Designing a helical minibinder against an EthD family reductase

How does a binder grip a surface that offers few charges to pair with? The site on this EthD family reductase is built from short helices and neighbouring strands, and much of it is alanine, valine, leucine and proline. Such side chains form no hydrogen bonds, so recognition depends heavily on matching shapes and shielding hydrocarbon from water. Our binder is an 87-residue miniprotein that approaches the site with its first and third helices.

Target sequence: MTYRITVLYGHPADPAAFDAYYQGTHAPIALKIPDLQGVEIQRLDPDAEGNTPPFYQIATLSFASAEAMGAALATPEGQAALADVPNFADGGATVVTGTVVTAL

Starting binder sequence: DQKSKIKAFVEMFFQIPYIIAYAVFAELGEEDSEDFQELMEELEDMEDEFLEDEDMSFEELQAKYQEAWKEFMAALKKFIEEKKKKQ

Structure prediction before any mutation:
Amino acid sequence: MTYRITVLYGHPADPAAFDAYYQGTHAPIALKIPDLQGVEIQRLDPDAEGNTPPFYQIATLSFASAEAMGAALATPEGQAALADVPNFADGGATVVTGTVVTAL
Amino acid sequence: DQKSKIKAFVEMFFQIPYIIAYAVFAELGEEDSEDFQELMEELEDMEDEFLEDEDMSFEELQAKYQEAWKEFMAALKKFIEEKKKKQ
């Protein structure tokens, strides 16, 4: 069953610098992770009342299974992607993982 | 500094092996097994070691974490293979 790792990035001190680094450096590193089935990058909008969302950006990476994700992240490419996160995520990064239980 | 970067890295990512271990063992019906408990204890010991080493550079952490993850996945795959043979 599809397994996902989701990274919720907190609001950075300099959003333009975050975006430049993410697009120019981090995303190319992360795309080298083997056996990725999908990558989605989402920028969050304010709510209906105009409140700032609790996170700045969400990245979701999909794998064939929990074991497949573990194996992919054990590679040098996977480890390089994890190690790069502290270089730009000055607003913090919250990591969650889980099984996709419904696919419509 | 390096201490803050190390702490942030460990807090962000060290939980992933725990979650993978639980997901795999639970699928096999082994989440209450002694093998699972031993694996979780090994991961906890490694996490404590990373947090207690005040002289470790981030590069050293990265190398050690990569090797630990590799060994964890090898142990996990071995357990999965052994369980399947008993089916």

Every structure and every change in binding described here is computed, and none is measured. Each mutant is made from the best design so far, called the baseline, and is compared with it.

Mutant 1. The Q66L mutant looks, in the prediction, like a better binder than the starting design. Binder Gln66, on helix 3, touches only target Gln79. Leucine keeps that contact and also reaches target Ala74, Thr75 and Pro76, so a likely explanation is that a branched hydrocarbon covers this largely nonpolar patch better than an amide does. Nearby, binder Met73 gains target Ala74, while binder Trp69 gains Gln79 but loses Leu82 and its hydrogen bond to the Gly70 backbone. Q66L enters the baseline.

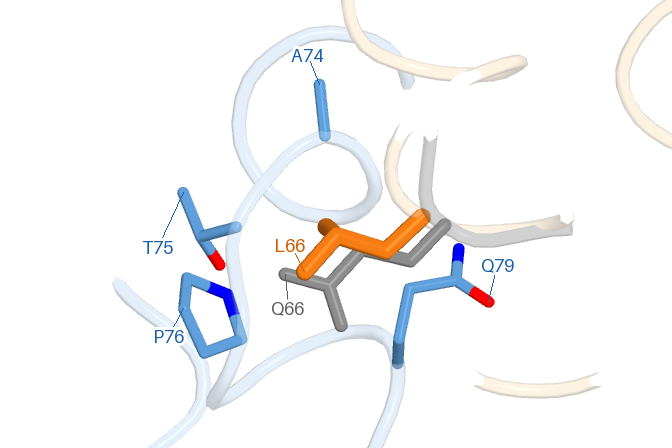
Q66L beside target Ala74, Thr75, Pro76 and Gln79, with the old side chain in gray, the new one in orange and the target's residues in blue. Throughout, dashed lines are the polar contacts of just the one model drawn; the text goes by what most predictions agree on, which may be fewer bonds.

Mutant 2. For F13L, the predicted strength of binding shrinks sharply. Binder Phe13, on helix 1, rests against target Leu82, Val85 and Val95, bridging helix and strand. With leucine there, the model finds no reliable placement for the binder, so there are no new contacts to inspect. Leucine is still hydrophobic, which suggests that the reach and flat shape of the ring matter too. The baseline keeps Phe13.

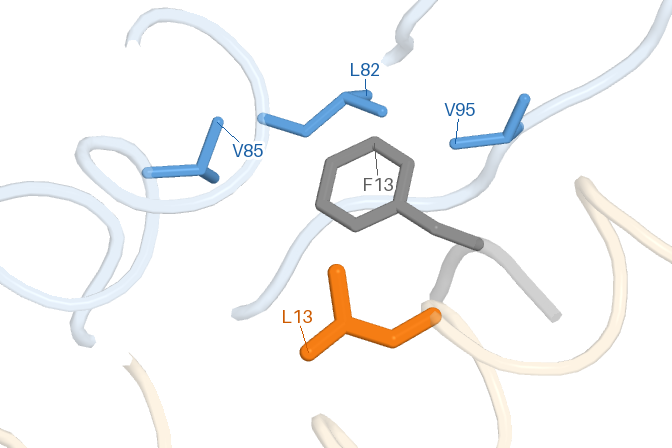
F13L with target Leu82, Val85 and Val95.

Mutant 3. With F58Q and L66F together, computed affinity for the target decreases. On binder helix 3, Phe58 lies against target Ala83, which glutamine only grazes. Phe66 retains target Pro76 and Gln79 but gives up Ala74 and Thr75. Helix 1 is affected as well: binder Lys5 loses target Pro86 and its hydrogen bond to Asn87, while binder Ile16 and Ile19 pick up target Ile5 and Thr97, respectively. Either mutation could be responsible for the decline, and neither is kept.

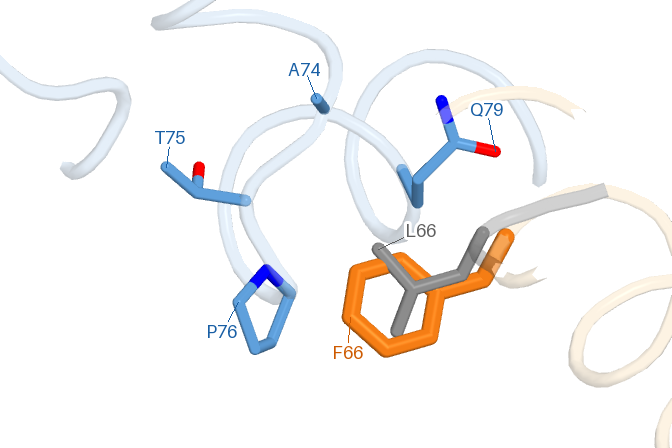
L66F with target Ala74, Thr75, Pro76 and Gln79.

Mutant 4. If L66M is applied, binding is expected to go down. Like glutamine and phenylalanine, methionine at this binder position misses target Ala74 and Thr75, although it meets Pro76 and Gln79. Binder Trp69 regains target Leu82 and the hydrogen bond to Gly70, but loses its packing against Gly70 and Gln79, and binder Met73 lets go of Ala74. Leucine's compact, forked end appears to suit the patch better than a longer, flexible chain. Leu66 stays.

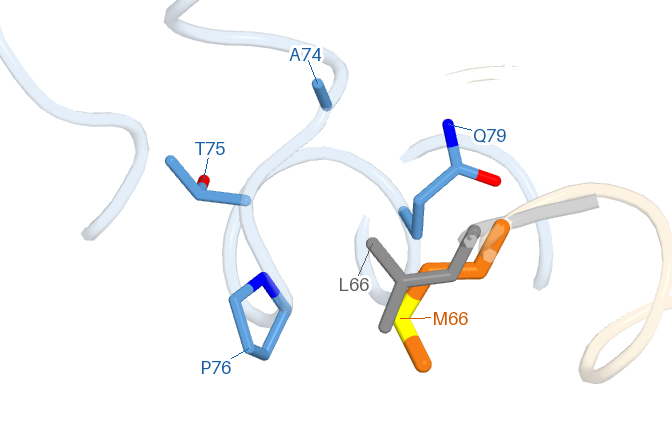
L66M with target Ala74, Thr75, Pro76 and Gln79.

Mutant 5. Per the model, combining F13V and F58L probably lowers affinity a great deal. Both mutations exchange a binder ring for a smaller aliphatic group, one facing target Leu82, Val85 and Val95, the other facing Ala83. No dependable arrangement of the complex emerges. Lost nonpolar coverage is a plausible cause, but we cannot divide the blame between the positions. Both mutations are discarded.

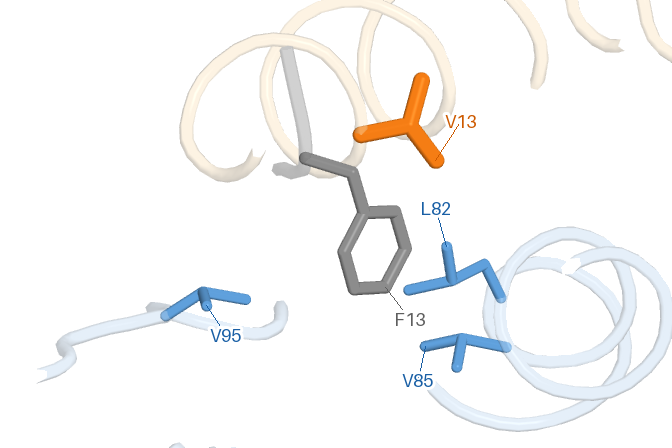
F13V with target Leu82, Val85 and Val95.

Mutant 6. For I20S, predicted binding is much lower. Binder Ile20, on helix 1, touches target Met69, a natural pairing of hydrophobic side chains. Serine is short and polar, and with it the binder's position becomes uncertain. It presumably leaves the methionine uncovered and puts a hydroxyl where there is little to bond with. Ile20 is retained.

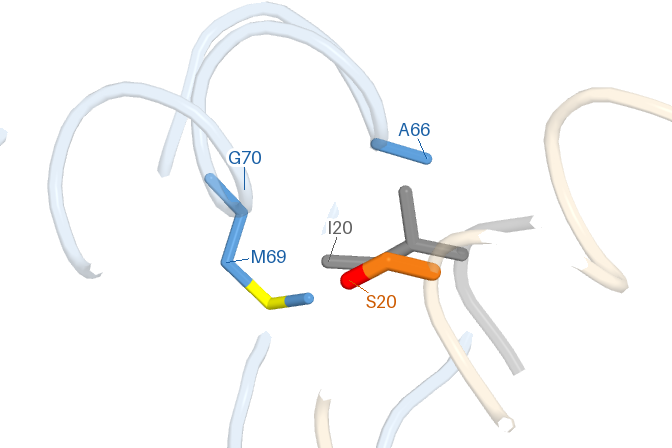
I20S with target Ala66, Met69 and Gly70.

Mutant 7. The F9L mutant looks like a far worse binder in the calculation. Binder Phe9, a helical turn from Phe13, spreads over target Leu82, Ala83 and Pro86. The leucine version cannot be placed on the target with any certainty. An aromatic face is a good partner for a proline ring and small aliphatic groups, and leucine may be unable to supply the same broad surface. The baseline is unchanged.

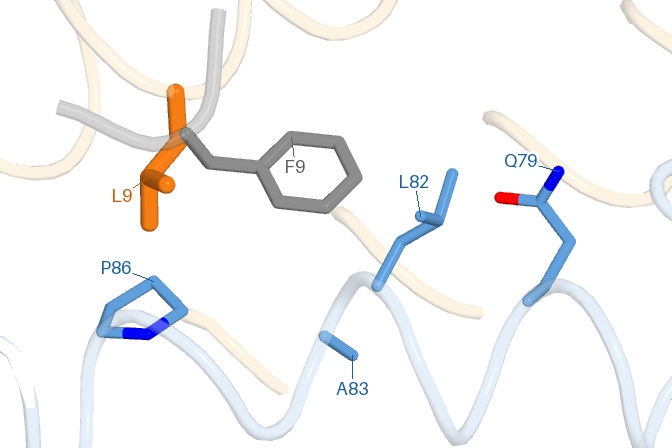
F9L, superimposed on the earlier design's pose, with target Gln79, Leu82, Ala83 and Pro86.

Mutant 8. For F9H, the modelled strength of binding falls steeply. Histidine offers target Leu82, Ala83 and Pro86 a flat ring, but a smaller one with polar nitrogens that are costly to bury without partners. Again the complex has no well-defined geometry. We infer that a ring alone is insufficient at this binder position, and Phe9 stays.

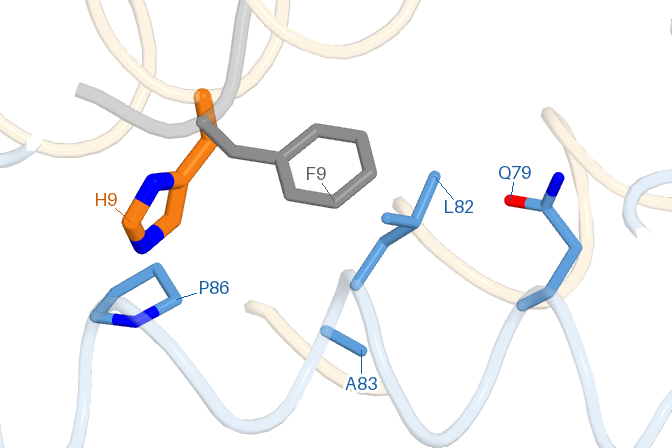
F9H, superimposed on the earlier design's pose, with target Gln79, Leu82, Ala83 and Pro86.

Mutant 9. With F9A, predicted affinity decreases greatly. Alanine removes the binder ring that covers target Leu82, Ala83 and Pro86, and the model settles on no trustworthy complex. Alanine favors helices, so missing side-chain surface is a likelier cause than a broken helix. The mutation is dropped.

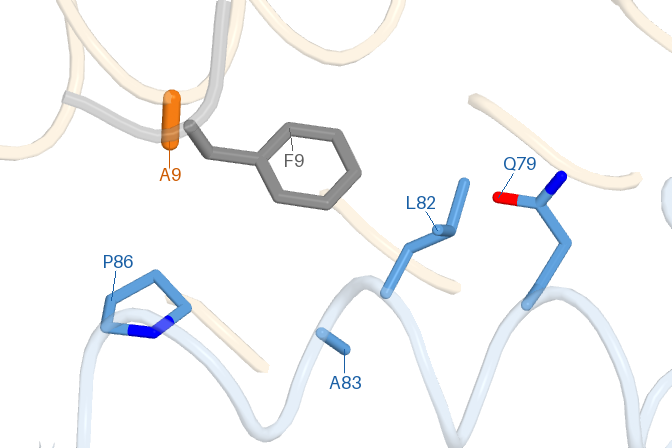
F9A, superimposed on the earlier design's pose, with target Gln79, Leu82, Ala83 and Pro86.

Mutant 10. If M73I and I80Y are both applied, binding is predicted to go far down. On binder helix 3, Met73 lies along target Gly70, Ala71 and Ala74, while Ile80 only brushes Glu67. The double mutant has no convincing bound position. Isoleucine branches close to the backbone and may fit that flat stretch poorly, or tyrosine may be too bulky, but this mutant cannot tell us which. Neither is adopted.

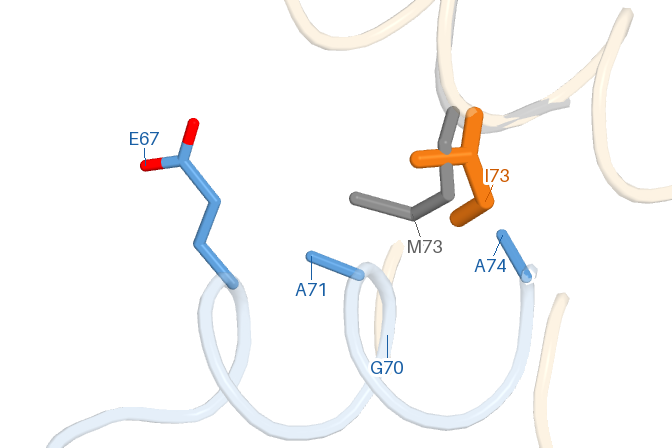
M73I, superimposed on the earlier design's pose, with target Glu67, Gly70, Ala71 and Ala74.

Mutant 11. According to the model, F13Y probably lowers affinity severely. Tyrosine preserves the binder's ring and adds only a hydroxyl, yet the placement of the binder becomes unreliable. The hydrocarbon of target Leu82, Val85 and Val95 may leave that hydroxyl neither room nor a partner. Taken with the smaller replacements, this suggests that the position is selective for both shape and polarity. Phe13 remains.

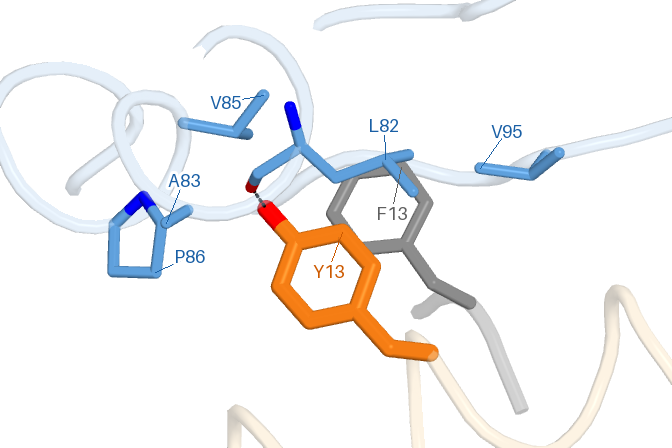
F13Y with target Leu82, Ala83, Val85, Pro86 and Val95.

Mutant 12. For I19K, computed binding is much higher. Binder residue 19, on helix 1, makes only glancing contact with target Tyr3 and Thr97, whether it is isoleucine or lysine. The only other change is that binder Trp69 loses target Gln79, so the contacts do not explain the gain. One possibility is that a charged, helix-friendly residue suits this partly exposed edge better than a greasy one. I19K joins Q66L in the baseline.

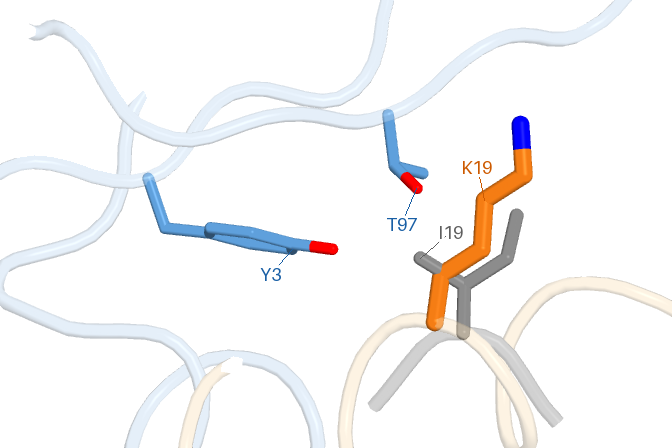
I19K with target Tyr3 and Thr97.

Mutant 13. The mutant carrying S4R and A8M is predicted to be a better binder than the baseline. Near the start of binder helix 1, neither Ser4 nor Ala8 engages the target consistently. Arg4 now donates a hydrogen bond to the backbone of target Pro86, and Met8 settles against Pro86 and Ala89. Binder Met12 also gains target Pro86 and Val95. The longer side chains seem to extend the interface, although their separate contributions are unknown. Both are carried forward.

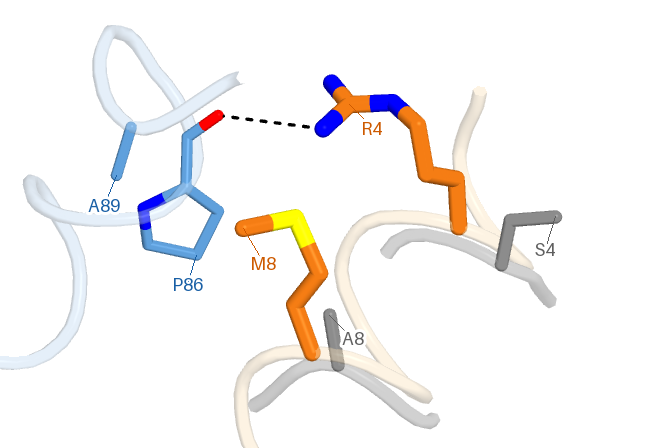
S4R and A8M with target Pro86 and Ala89.

Mutant 14. For F13V, now made alone on the updated baseline, the predicted strength of binding shrinks. Binder Val13 still touches target Leu82 but falls short of Val85 and Val95. Other binder residues adjust: Met12 trades target Pro86 and Ala93 for Leu82, Ile16 reaches Val95, Lys70 meets Ala74, and Trp69 loses Gly70. These new contacts apparently fail to make up for the missing ring, and the baseline keeps phenylalanine.

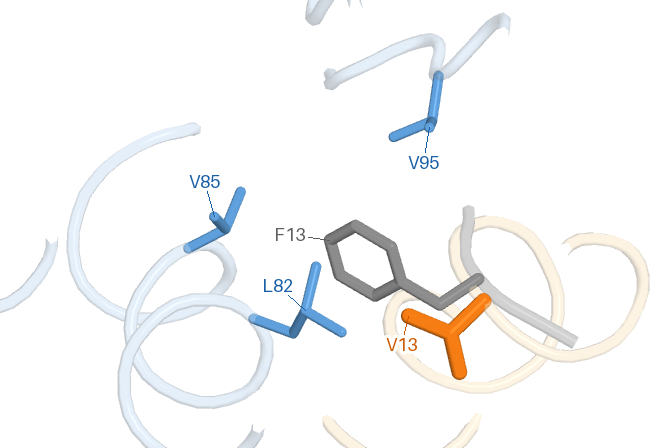
F13V with target Leu82, Val85 and Val95.

Mutant 15. When F9L is made on this baseline, modelled affinity decreases heavily. Binder Phe9 covers target Leu82 and Ala83, whereas Leu9 holds no lasting contact. Binder Phe13 also loses target Val85 and Val95, and binder Tyr65 loses Gln79, although binder Ile16 gains Val95. Phe9 may therefore help to seat its neighbours as well as supplying contacts of its own. The mutation is set aside.

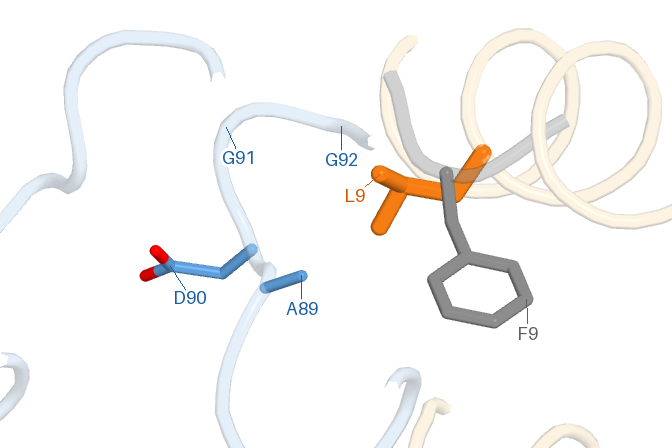
F9L, with the previous binder superimposed on the new pose, beside target Ala89, Asp90, Gly91 and Gly92.

Mutant 16. If F9L is applied together with Y65L, binding is expected to drop a long way. This time binder Leu9 does touch target Leu82 and Ala83, while Leu65, on helix 3, only skims the Gln79 that tyrosine lay against. Binder Phe13 again loses target Val85 and Val95, gaining Gln79 instead. Binder Met12 moves from target Ala93 to Leu82, and binder Met8 picks up Ala93. Touching the same residues evidently need not reproduce the same fit. Because F9L alone is already very damaging in the model, we learn little about Y65L. Neither is kept.

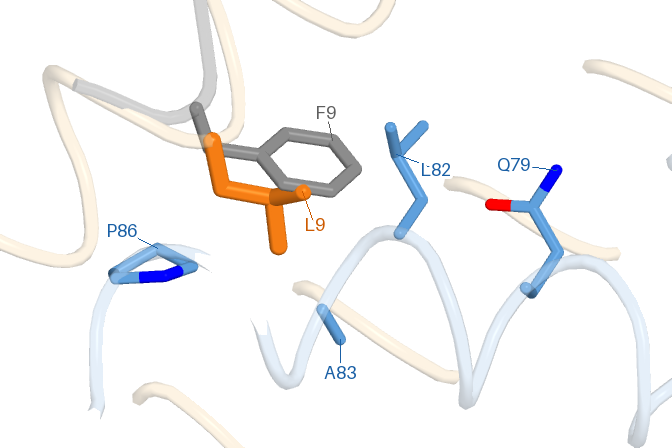
F9L with target Gln79, Leu82, Ala83 and Pro86.

Mutant 17. The model indicates that A23H probably lowers affinity by a wide margin. Binder Ala23, on helix 1, sits against target Tyr3. Histidine keeps that contact and adds target Ala66, while binder Ile80 loses Glu67. A bulky polar ring may crowd a space suited to a methyl group, though the contacts alone do not account for so large a loss. Ala23 stays.

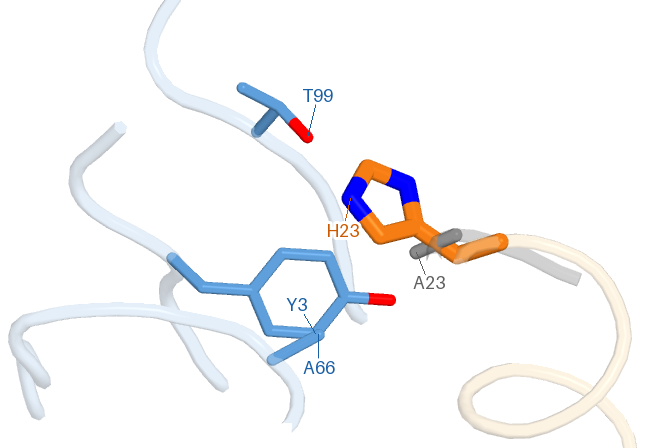
A23H with target Tyr3, Ala66 and Thr99.

The best design overall is mutant 13, which carries S4R, A8M, I19K and Q66L. Its predicted binding is far better than that of the starting design, and its interface is modelled with confidence.

Final binder sequence: DQKRKIKMFVEMFFQIPYKIAYAVFAELGEEDSEDFQELMEELEDMEDEFLEDEDMSFEELQAKYLEAWKEFMAALKKFIEEKKKKQ

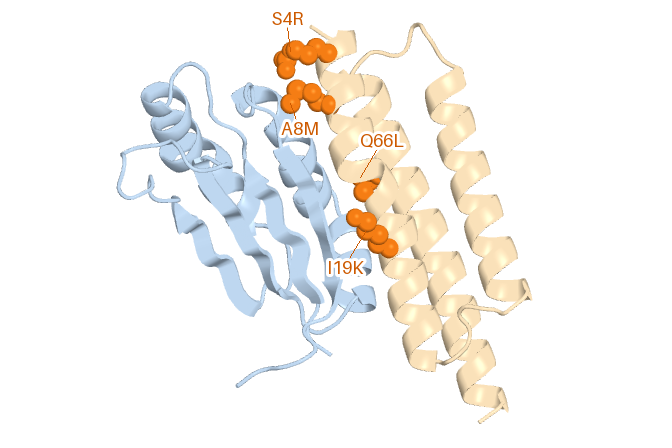
The final complex, with the target in pale blue, the binder in pale orange and the side chains that differ from the start as orange spheres.

What does this target want from a binder? The predictions favor a nonpolar core on helix 1, with Phe9 over target Leu82 and Ala83, Phe13 among Leu82, Val85 and Val95, and Ile20 against Ala66 and Met69. At the edges of that helix they favor a small Ala23 beside target Tyr3, lysine over isoleucine at 19, and the pair Arg4 and Met8 reaching toward target Pro86.

On helix 3, the predictions prefer leucine at 66, covering target Ala74, Thr75, Pro76 and Gln79. Binder Phe58, Tyr65, Met73 and Ile80 are sensible to keep, though each is changed only alongside another mutation, and Trp69 lies in the interface but is untested. The changes to avoid, by these predictions, are shrinking either phenylalanine on helix 1, putting polar groups at binder positions 9, 13 or 20, and adding polar bulk at 23.